The target is the IrrE N-terminal-like domain-containing protein from Corynebacterium.

Target sequence: MRAITTDPNYWVIKEKLIVLTHEGGEKGRRYPGGIITLRSDLTHINRRCTLMHEIGHHIYGDIPTRDTCRSARQEQRAHKWAVEHLISEQAYRAAERLVGVHPGALAAELEVTTNYIELWRDIYRRVPY

Starting nanobody, numbered sequentially: QVQLQESGGGLVQPGGSLRLSCAASGSVSSILILGWYRQVPGKERELVATISIGDRIAFADSARGRFTISRGNAKNTVYLQMNNLKPEDTAVYYCWSLTYRGSVKETWGQGTQVTVSS

Predicted structure:
């Protein structure tokens, strides 16, 4: 049976991760033992995006590093992974037909942050409308 | 709250072995993970090894194959057996715990010095 790829909980189950809560600081964290924590004050959309981003780090096996260039590449790769699994091309095009091309409307329709709409466009669409 | 007390550090020659102990006390039922991090002065603390309540073990690559981690009978004590020690293993070793009661919290021990002299 094909899994629902836009739902981060599919990956939580598939990868046997444990999702818990933390207070303050950054939006998401990873700990040993397959533990991801999310900041308790996140909105539904920020939580969804942050969780998929942390799953991306897990998938790539990212290890914290003091090398700022390597750290930046790890973050970019994790964001790209998250965007690819939260937004399919088919869903994006359907959303544009339904709500127009404004990033805020698309973000609400696709249940992602506006930054992720912009990142999706950078990855898959280079031509402005 | 949880308190962590390390013991077993010291001075050892390259190729030698040490066994570190960490005893947890206080609200020990809230502990999800016990383990060890280490820190060389001027650098960030880095993972060495952890053991979770399902006895799921994680190691840093630098420790894999040379170190083992185990839990005591009461499960409030964790041991780090360090074999074939190298000068690069010289650091302060901290016992570390992750606890959960509505949210996660980290707890650190005071640290124990391990010195591997050439």
């Amino acid at each position: 049976m094909r899994a629902i790829t836009t739902d981060p909980n599919y990956w939580v189950i598939k990868e046997k991760l444990i999702v818990l809560t933390h207070e303050g600081g950054e939006k998401g964290r990873r700990y040993p033992g397959g533990i991801i924590t999310l900041r308790s004050d996140l909105t539904h959309i920020n939580r969804r995006c942050t969780l998929m981003h942390e799953i991306g780090h897990h998938i790539y096996g990212d290890i914290p590093t003091r090398d700022t260039c390597r750290s930046a590449r790890q973050e970019q790769r994790a964001h790209k992974w998250a965007v690819e699994h939260l937004i399919s091309e088919q869903a994006y095009r359907a959303a544009e037909r339904l709500v127009g091309v404004h990033p805020g409307a698309l973000a609400a329709e696709l249940e992602v942050t506006t930054n992720y709409i912009e990142l999706w466009r950078d990855i898959y669409r280079r031509v402005p409308y | 709250q949880v308190q962590l007390q390390e013991s077993g550090g010291g001075l050892v020659q390259p190729g030698g072995s040490l066994r570190l102990s960490c005893a947890a006390s206080g609200s020990v039922s809230s502990i999800l993970i016990l383990g060890w991090y280490r820190q060389v002065p001027g650098k960030e603390r880095e993972l060495v090894a952890t053991i979770s309540i399902g006895d799921r073990i994680a190691f840093a690559d630098s420790a894999r194959g040379r170190f083992t981690i185990s839990r005591g009978n009461a499960k409030n004590t964790v041991y780090l057996q360090m074999n074939n020690l190298k000068p690069e293993d010289t650091a302060v070793y901290y016992c570390w715990s992750l606890t959960y009661r509505g949210s996660v919290k980290e707890t650190w021990g005071q640290g124990t010095q391990v010195t591997v002299s050439s």

Every structure and effect on binding described here comes from computation, not experiment.

## Candidate 1

Problem: The starting binder is our template, the design to beat. Its Leu98 touches target Tyr31 and Ile35, and its Ser103 touches Glu23. With Leu98 to Pro and Ser103 to Ala, would predicted binding stay the same?

Solution: No, it would decrease. Neither new residue keeps a steady contact, the binder shifts, and its Leu47 leaves target Pro32. Proline may distort the CDR3 loop, though either substitution could be responsible.

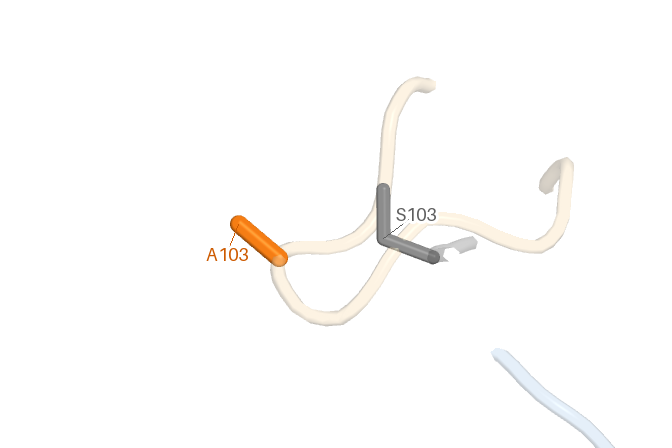
Ser103 to Ala, with the old binder laid onto the new pose; old side chains are gray, new ones orange, and target residues, when close enough, blue. Only one of the repeated predictions is pictured each time, with dashes for its possible hydrogen bonds; the discussion ignores those that don't recur across predictions.

## Candidate 2

Problem: Binder Val104 nestles against target Leu20, His22, Tyr31 and Thr37, and forms a backbone-to-backbone hydrogen bond with Thr21. Would Val104 to Tyr give a firmer predicted hold?

Solution: No, a far weaker one, with no reliable placement on the target. The ring probably overfills a site suited to a compact side chain.

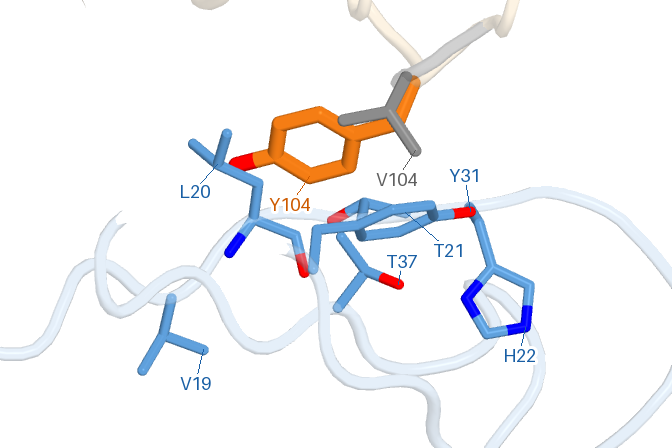
Val104 to Tyr, laid onto the earlier pose, near target Leu20, Thr21, His22, Tyr31 and Thr37.

## Candidate 3

Problem: Binder Leu32, in CDR1, only grazes target Leu20 and Ile35. Is the Leu32 to Val variant predicted to bind worse than the template?

Solution: No, better. Val32 rests against Leu20, and binder Tyr100 gains contact with Thr21. The shorter hydrophobic side chain may let the surfaces settle together. This becomes the template.

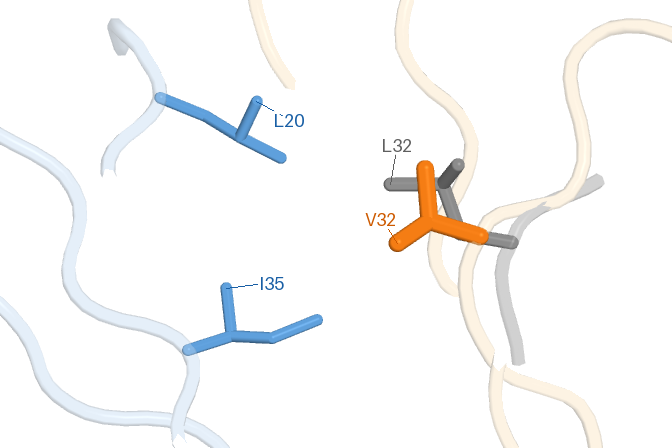
Leu32 to Val, with target Leu20 and Ile35.

## Candidate 4

Problem: Binder Val32 meets target Leu20, while Ser103 now touches His22 and Glu23. Do Val32 to Ala and Ser103 to Gly together improve or worsen predicted binding?

Solution: They worsen it greatly, leaving the binder's position uncertain. Alanine may fall short of Leu20, and glycine may loosen CDR3, but their effects cannot be separated.

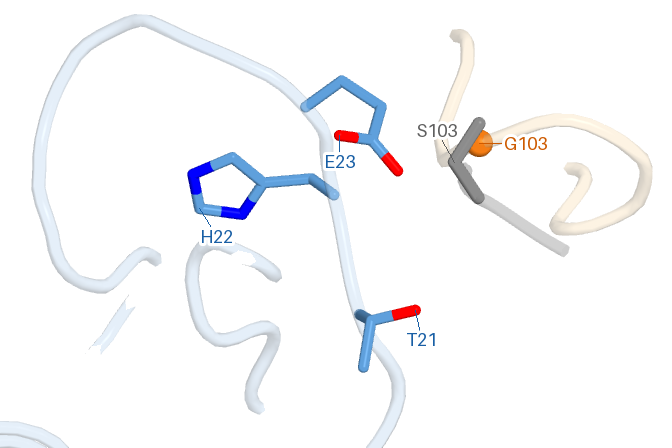
Ser103 to Gly, with target Thr21, His22 and Glu23.

## Candidate 5

Problem: Binder Ile33 lies against target Ile35, and Ser103 against His22 and Glu23. With Ile33 to Thr and Ser103 to Arg, is affinity expected to rise or fall?

Solution: Neither; it probably holds. Thr33 only brushes Ile35, and Arg103 touches Glu23 without forming a salt bridge. Both positions seem to allow some variation. The template stays.

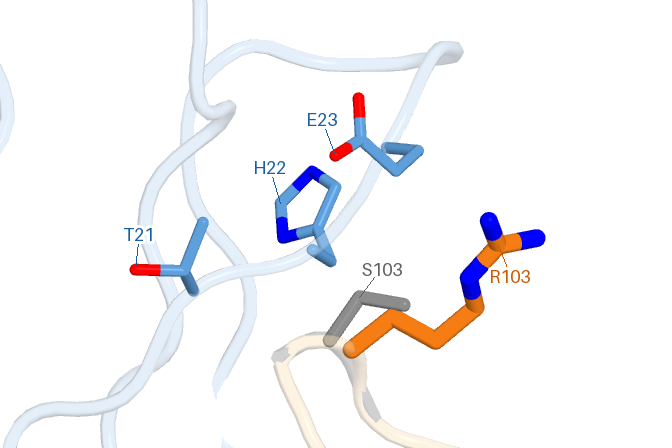
Ser103 to Arg, with target Thr21, His22 and Glu23.

## Candidate 6

Problem: Binder Lys105 has no lasting contact with the target. If Lys105 to His were the only change, would predicted binding stay the same?

Solution: Yes, roughly. Histidine also makes no steady contact, suggesting that this side chain lies outside the interface. Binder Ile33 picks up target Pro32 without evident benefit, and the template is unchanged.

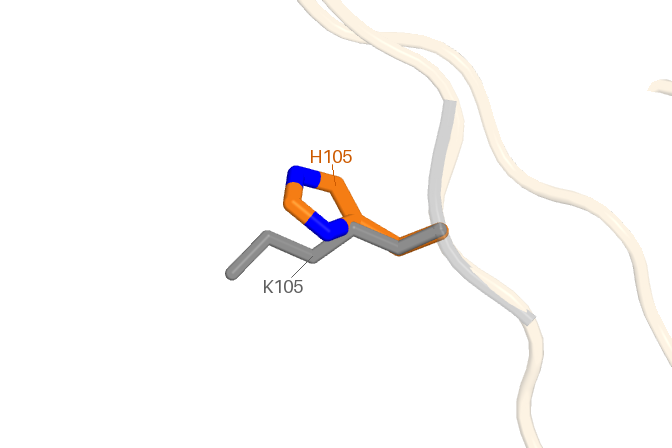
Lys105 to His, with no target residue close enough to draw.

## Candidate 7

Problem: In the binder's CDR2, Thr50 presses on target Pro32, and Ala58 skims Pro32 and Gly33. Would Thr50 to Asp with Ala58 to Thr grip more firmly in the model?

Solution: No, far less firmly. Yet both new residues and Ile33 touch Pro32, and Thr58 hydrogen-bonds to the Gly33 backbone. These contacts do not explain the loss. One possibility is the cost of burying aspartate's charge against nonpolar proline.

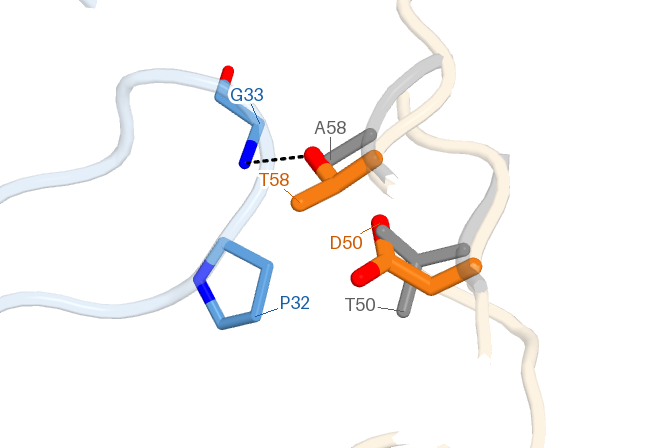
Thr50 to Asp and Ala58 to Thr, with target Pro32 and Gly33.

## Candidate 8

Problem: Binder Tyr100 touches target Leu20 and Thr21, while Val104 contacts Leu20, His22, Thr37 and the Thr21 backbone. Is a variant with Tyr100 to Trp and Val104 to Tyr predicted to bind worse?

Solution: Yes, far worse, and no credible arrangement emerges. Tyr104 was similarly damaging alone, so we learn little about Trp100.

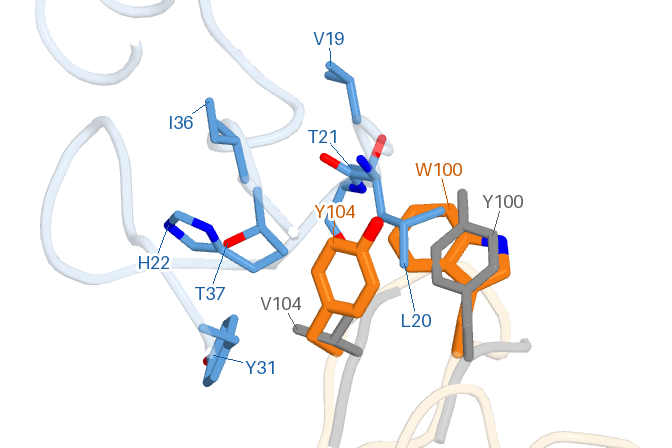
Tyr100 to Trp and Val104 to Tyr, laid onto the earlier pose, near target Leu20, Thr21, His22, Tyr31 and Thr37.

## Candidate 9

Problem: Binder Ser103 sits against target His22 and Glu23. Does Ser103 to Thr improve or worsen modelled binding?

Solution: Neither; it looks neutral. Thr103 keeps Glu23 and hydrogen-bonds to the Thr21 backbone but loses His22, perhaps an even trade. The template keeps serine.

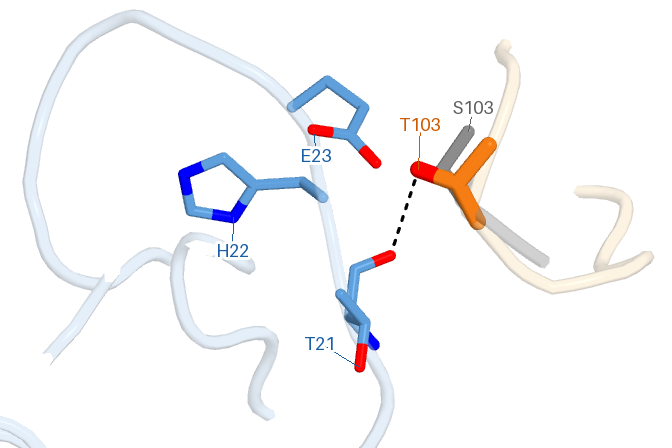
Ser103 to Thr, with target Thr21, His22 and Glu23.

## Candidate 10

Problem: Binder Ile33 contacts target Ile35, and Tyr100 contacts Leu20 and Thr21. Are Ile33 to Pro and Tyr100 to Glu together predicted to gain or lose affinity?

Solution: They are predicted to lose a great deal, and the binder cannot be placed reliably. Proline removes a backbone hydrogen-bond donor and may distort CDR1, although glutamate could also contribute.

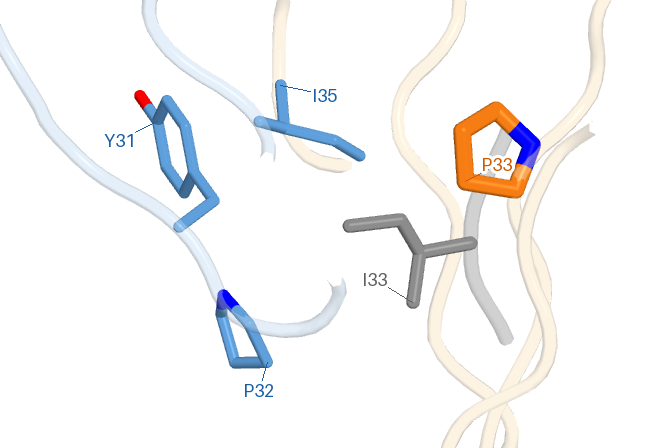
Ile33 to Pro, with target Tyr31, Pro32 and Ile35.

## Candidate 11

Problem: Binder Leu98 leans on target Tyr31, and Val104 sits among Leu20, Thr21, His22 and Thr37. With Leu98 to Phe and Val104 to Thr, would predicted binding stay the same?

Solution: No, it would drop sharply, with no dependable binding geometry. Threonine matches valine's shape but brings a hydroxyl into a site that may prefer hydrocarbon. Phenylalanine could equally be crowding Tyr31.

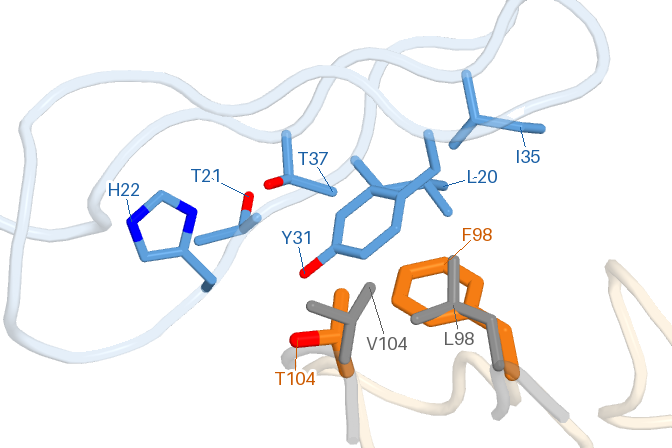
Leu98 to Phe and Val104 to Thr, with target Leu20, Thr21, His22, Tyr31, Ile35 and Thr37.

## Candidate 12

Problem: Binder Ser52 just reaches target Gly33, and Tyr100 rests on Leu20 and Thr21. Would Ser52 to Thr with Tyr100 to Asp give a firmer predicted hold?

Solution: Yes, firmer. Thr52 lightly touches Pro32 and Gly33, while Asp100 keeps only Leu20. The contacts offer no clear reason, and neither substitution can take sole credit, but a ring at 100 appears dispensable. Both enter the template.

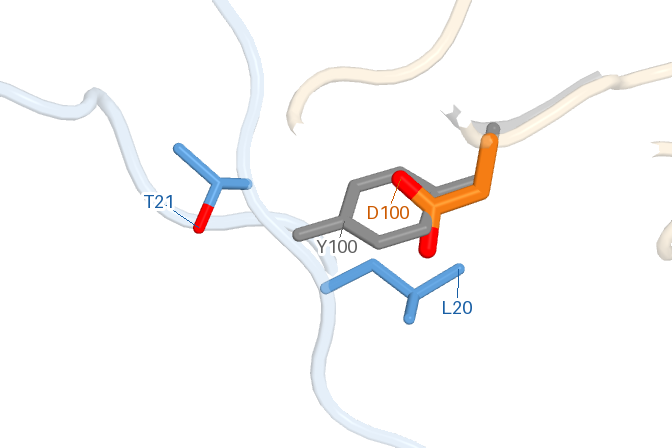
Tyr100 to Asp, with target Leu20 and Thr21.

## Candidate 13

Problem: In this template, Ser103 still touches target His22 and Glu23. Is the Ser103 to Thr variant now predicted to bind worse?

Solution: No, the two are comparable. Thr103 keeps both contacts and adds Thr21, suggesting room for a methyl group but little reward. Serine stays.

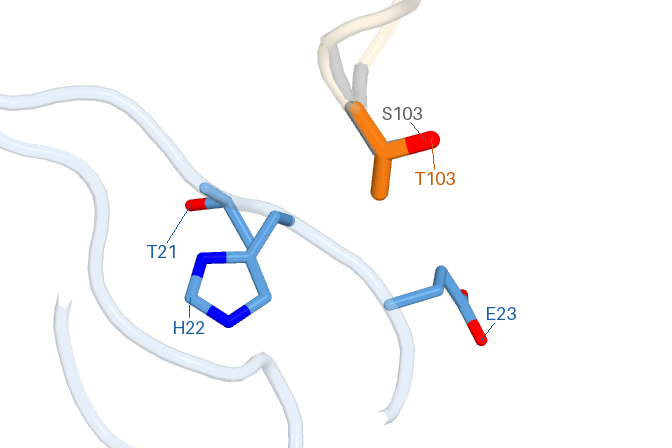
Ser103 to Thr, with target Thr21, His22 and Glu23.

## Candidate 14

Problem: Binder Ala58 makes glancing contact with target Pro32 and Gly33. Does Ala58 to Ser improve or worsen predicted binding?

Solution: Neither appreciably. Ser58 hydrogen-bonds to the Gly33 backbone, while binder Ile33 gains Pro32 and Leu98 gains Ile35. The new bond may merely replace one with water. The template keeps alanine.

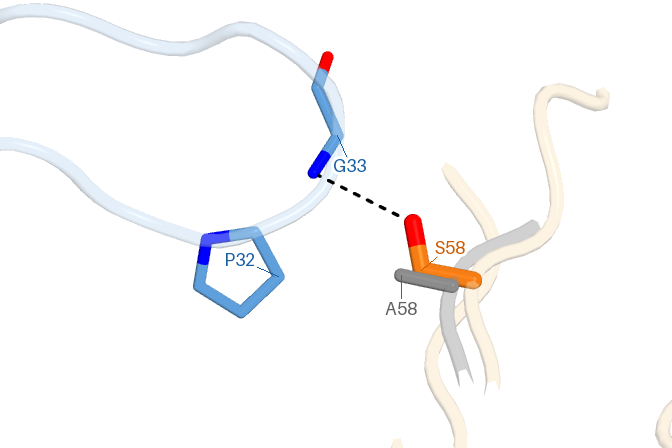
Ala58 to Ser, with target Pro32 and Gly33.

## Candidate 15

Problem: Binder Ser103 contacts target His22 and Glu23, and Val104 contacts Leu20, His22, Thr37 and the Thr21 backbone. With Ser103 to Trp and Val104 to Gln, should predicted affinity rise or fall?

Solution: It falls steeply, and the modelled complex becomes unreliable. Long, polar glutamine probably fits valine's site poorly, though tryptophan's bulk may also interfere.

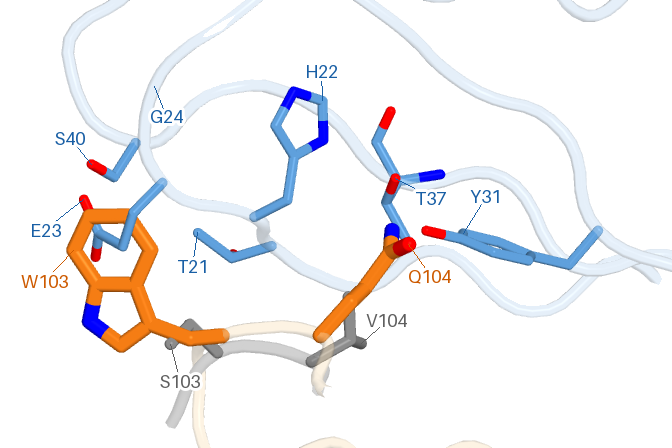
Ser103 to Trp and Val104 to Gln, laid onto the earlier pose, near target Thr21, His22, Glu23, Tyr31 and Thr37.

## What the predictions favor

Candidate 12 is the best design, carrying Leu32 to Val, Ser52 to Thr and Tyr100 to Asp. It is predicted to bind far better than the start, with a confidently modelled interface.

Final sequence: QVQLQESGGGLVQPGGSLRLSCAASGSVSSIVILGWYRQVPGKERELVATITIGDRIAFADSARGRFTISRGNAKNTVYLQMNNLKPEDTAVYYCWSLTDRGSVKETWGQGTQVTVSS

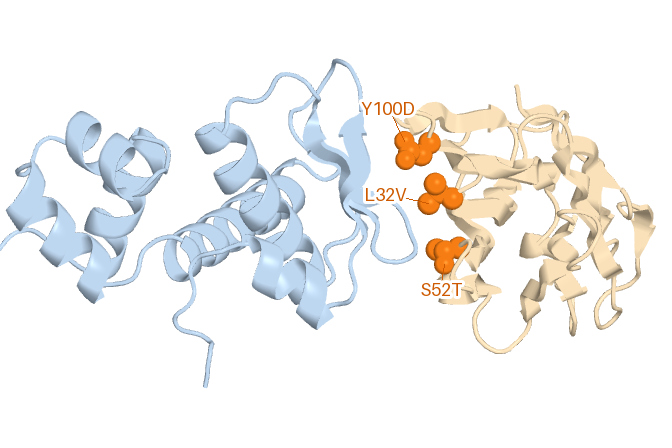
The final complex, with the target pale blue, the binder pale orange and changed side chains as orange spheres.

The predictions favor compact hydrophobic side chains against the target's strands: binder Val104 among Leu20, His22 and Thr37, its backbone bonded to Thr21, and Val32 on Leu20. Binder Leu98 meets Tyr31, Ile33 meets Ile35, and uncharged Leu47 and Thr50 cover Pro32.

Other modelled contacts were never varied: binder Trp96 and Glu106 touch Tyr31, Arg56 hydrogen-bonds to the Lys16 and Gly33 backbones, and Glu44 forms a salt bridge with Arg66.

Binder Thr52 and Asp100 are favored as a pair, while 103 tolerates serine or threonine, 58 alanine or serine, and 105 lysine or histidine. Above all, the predictions argue against bulky or polar replacements for Val104. More tentatively, because each came with another substitution, they discourage proline at 33 or 98, phenylalanine at 98, alanine at 32, aspartate at 50, and glycine or tryptophan at 103.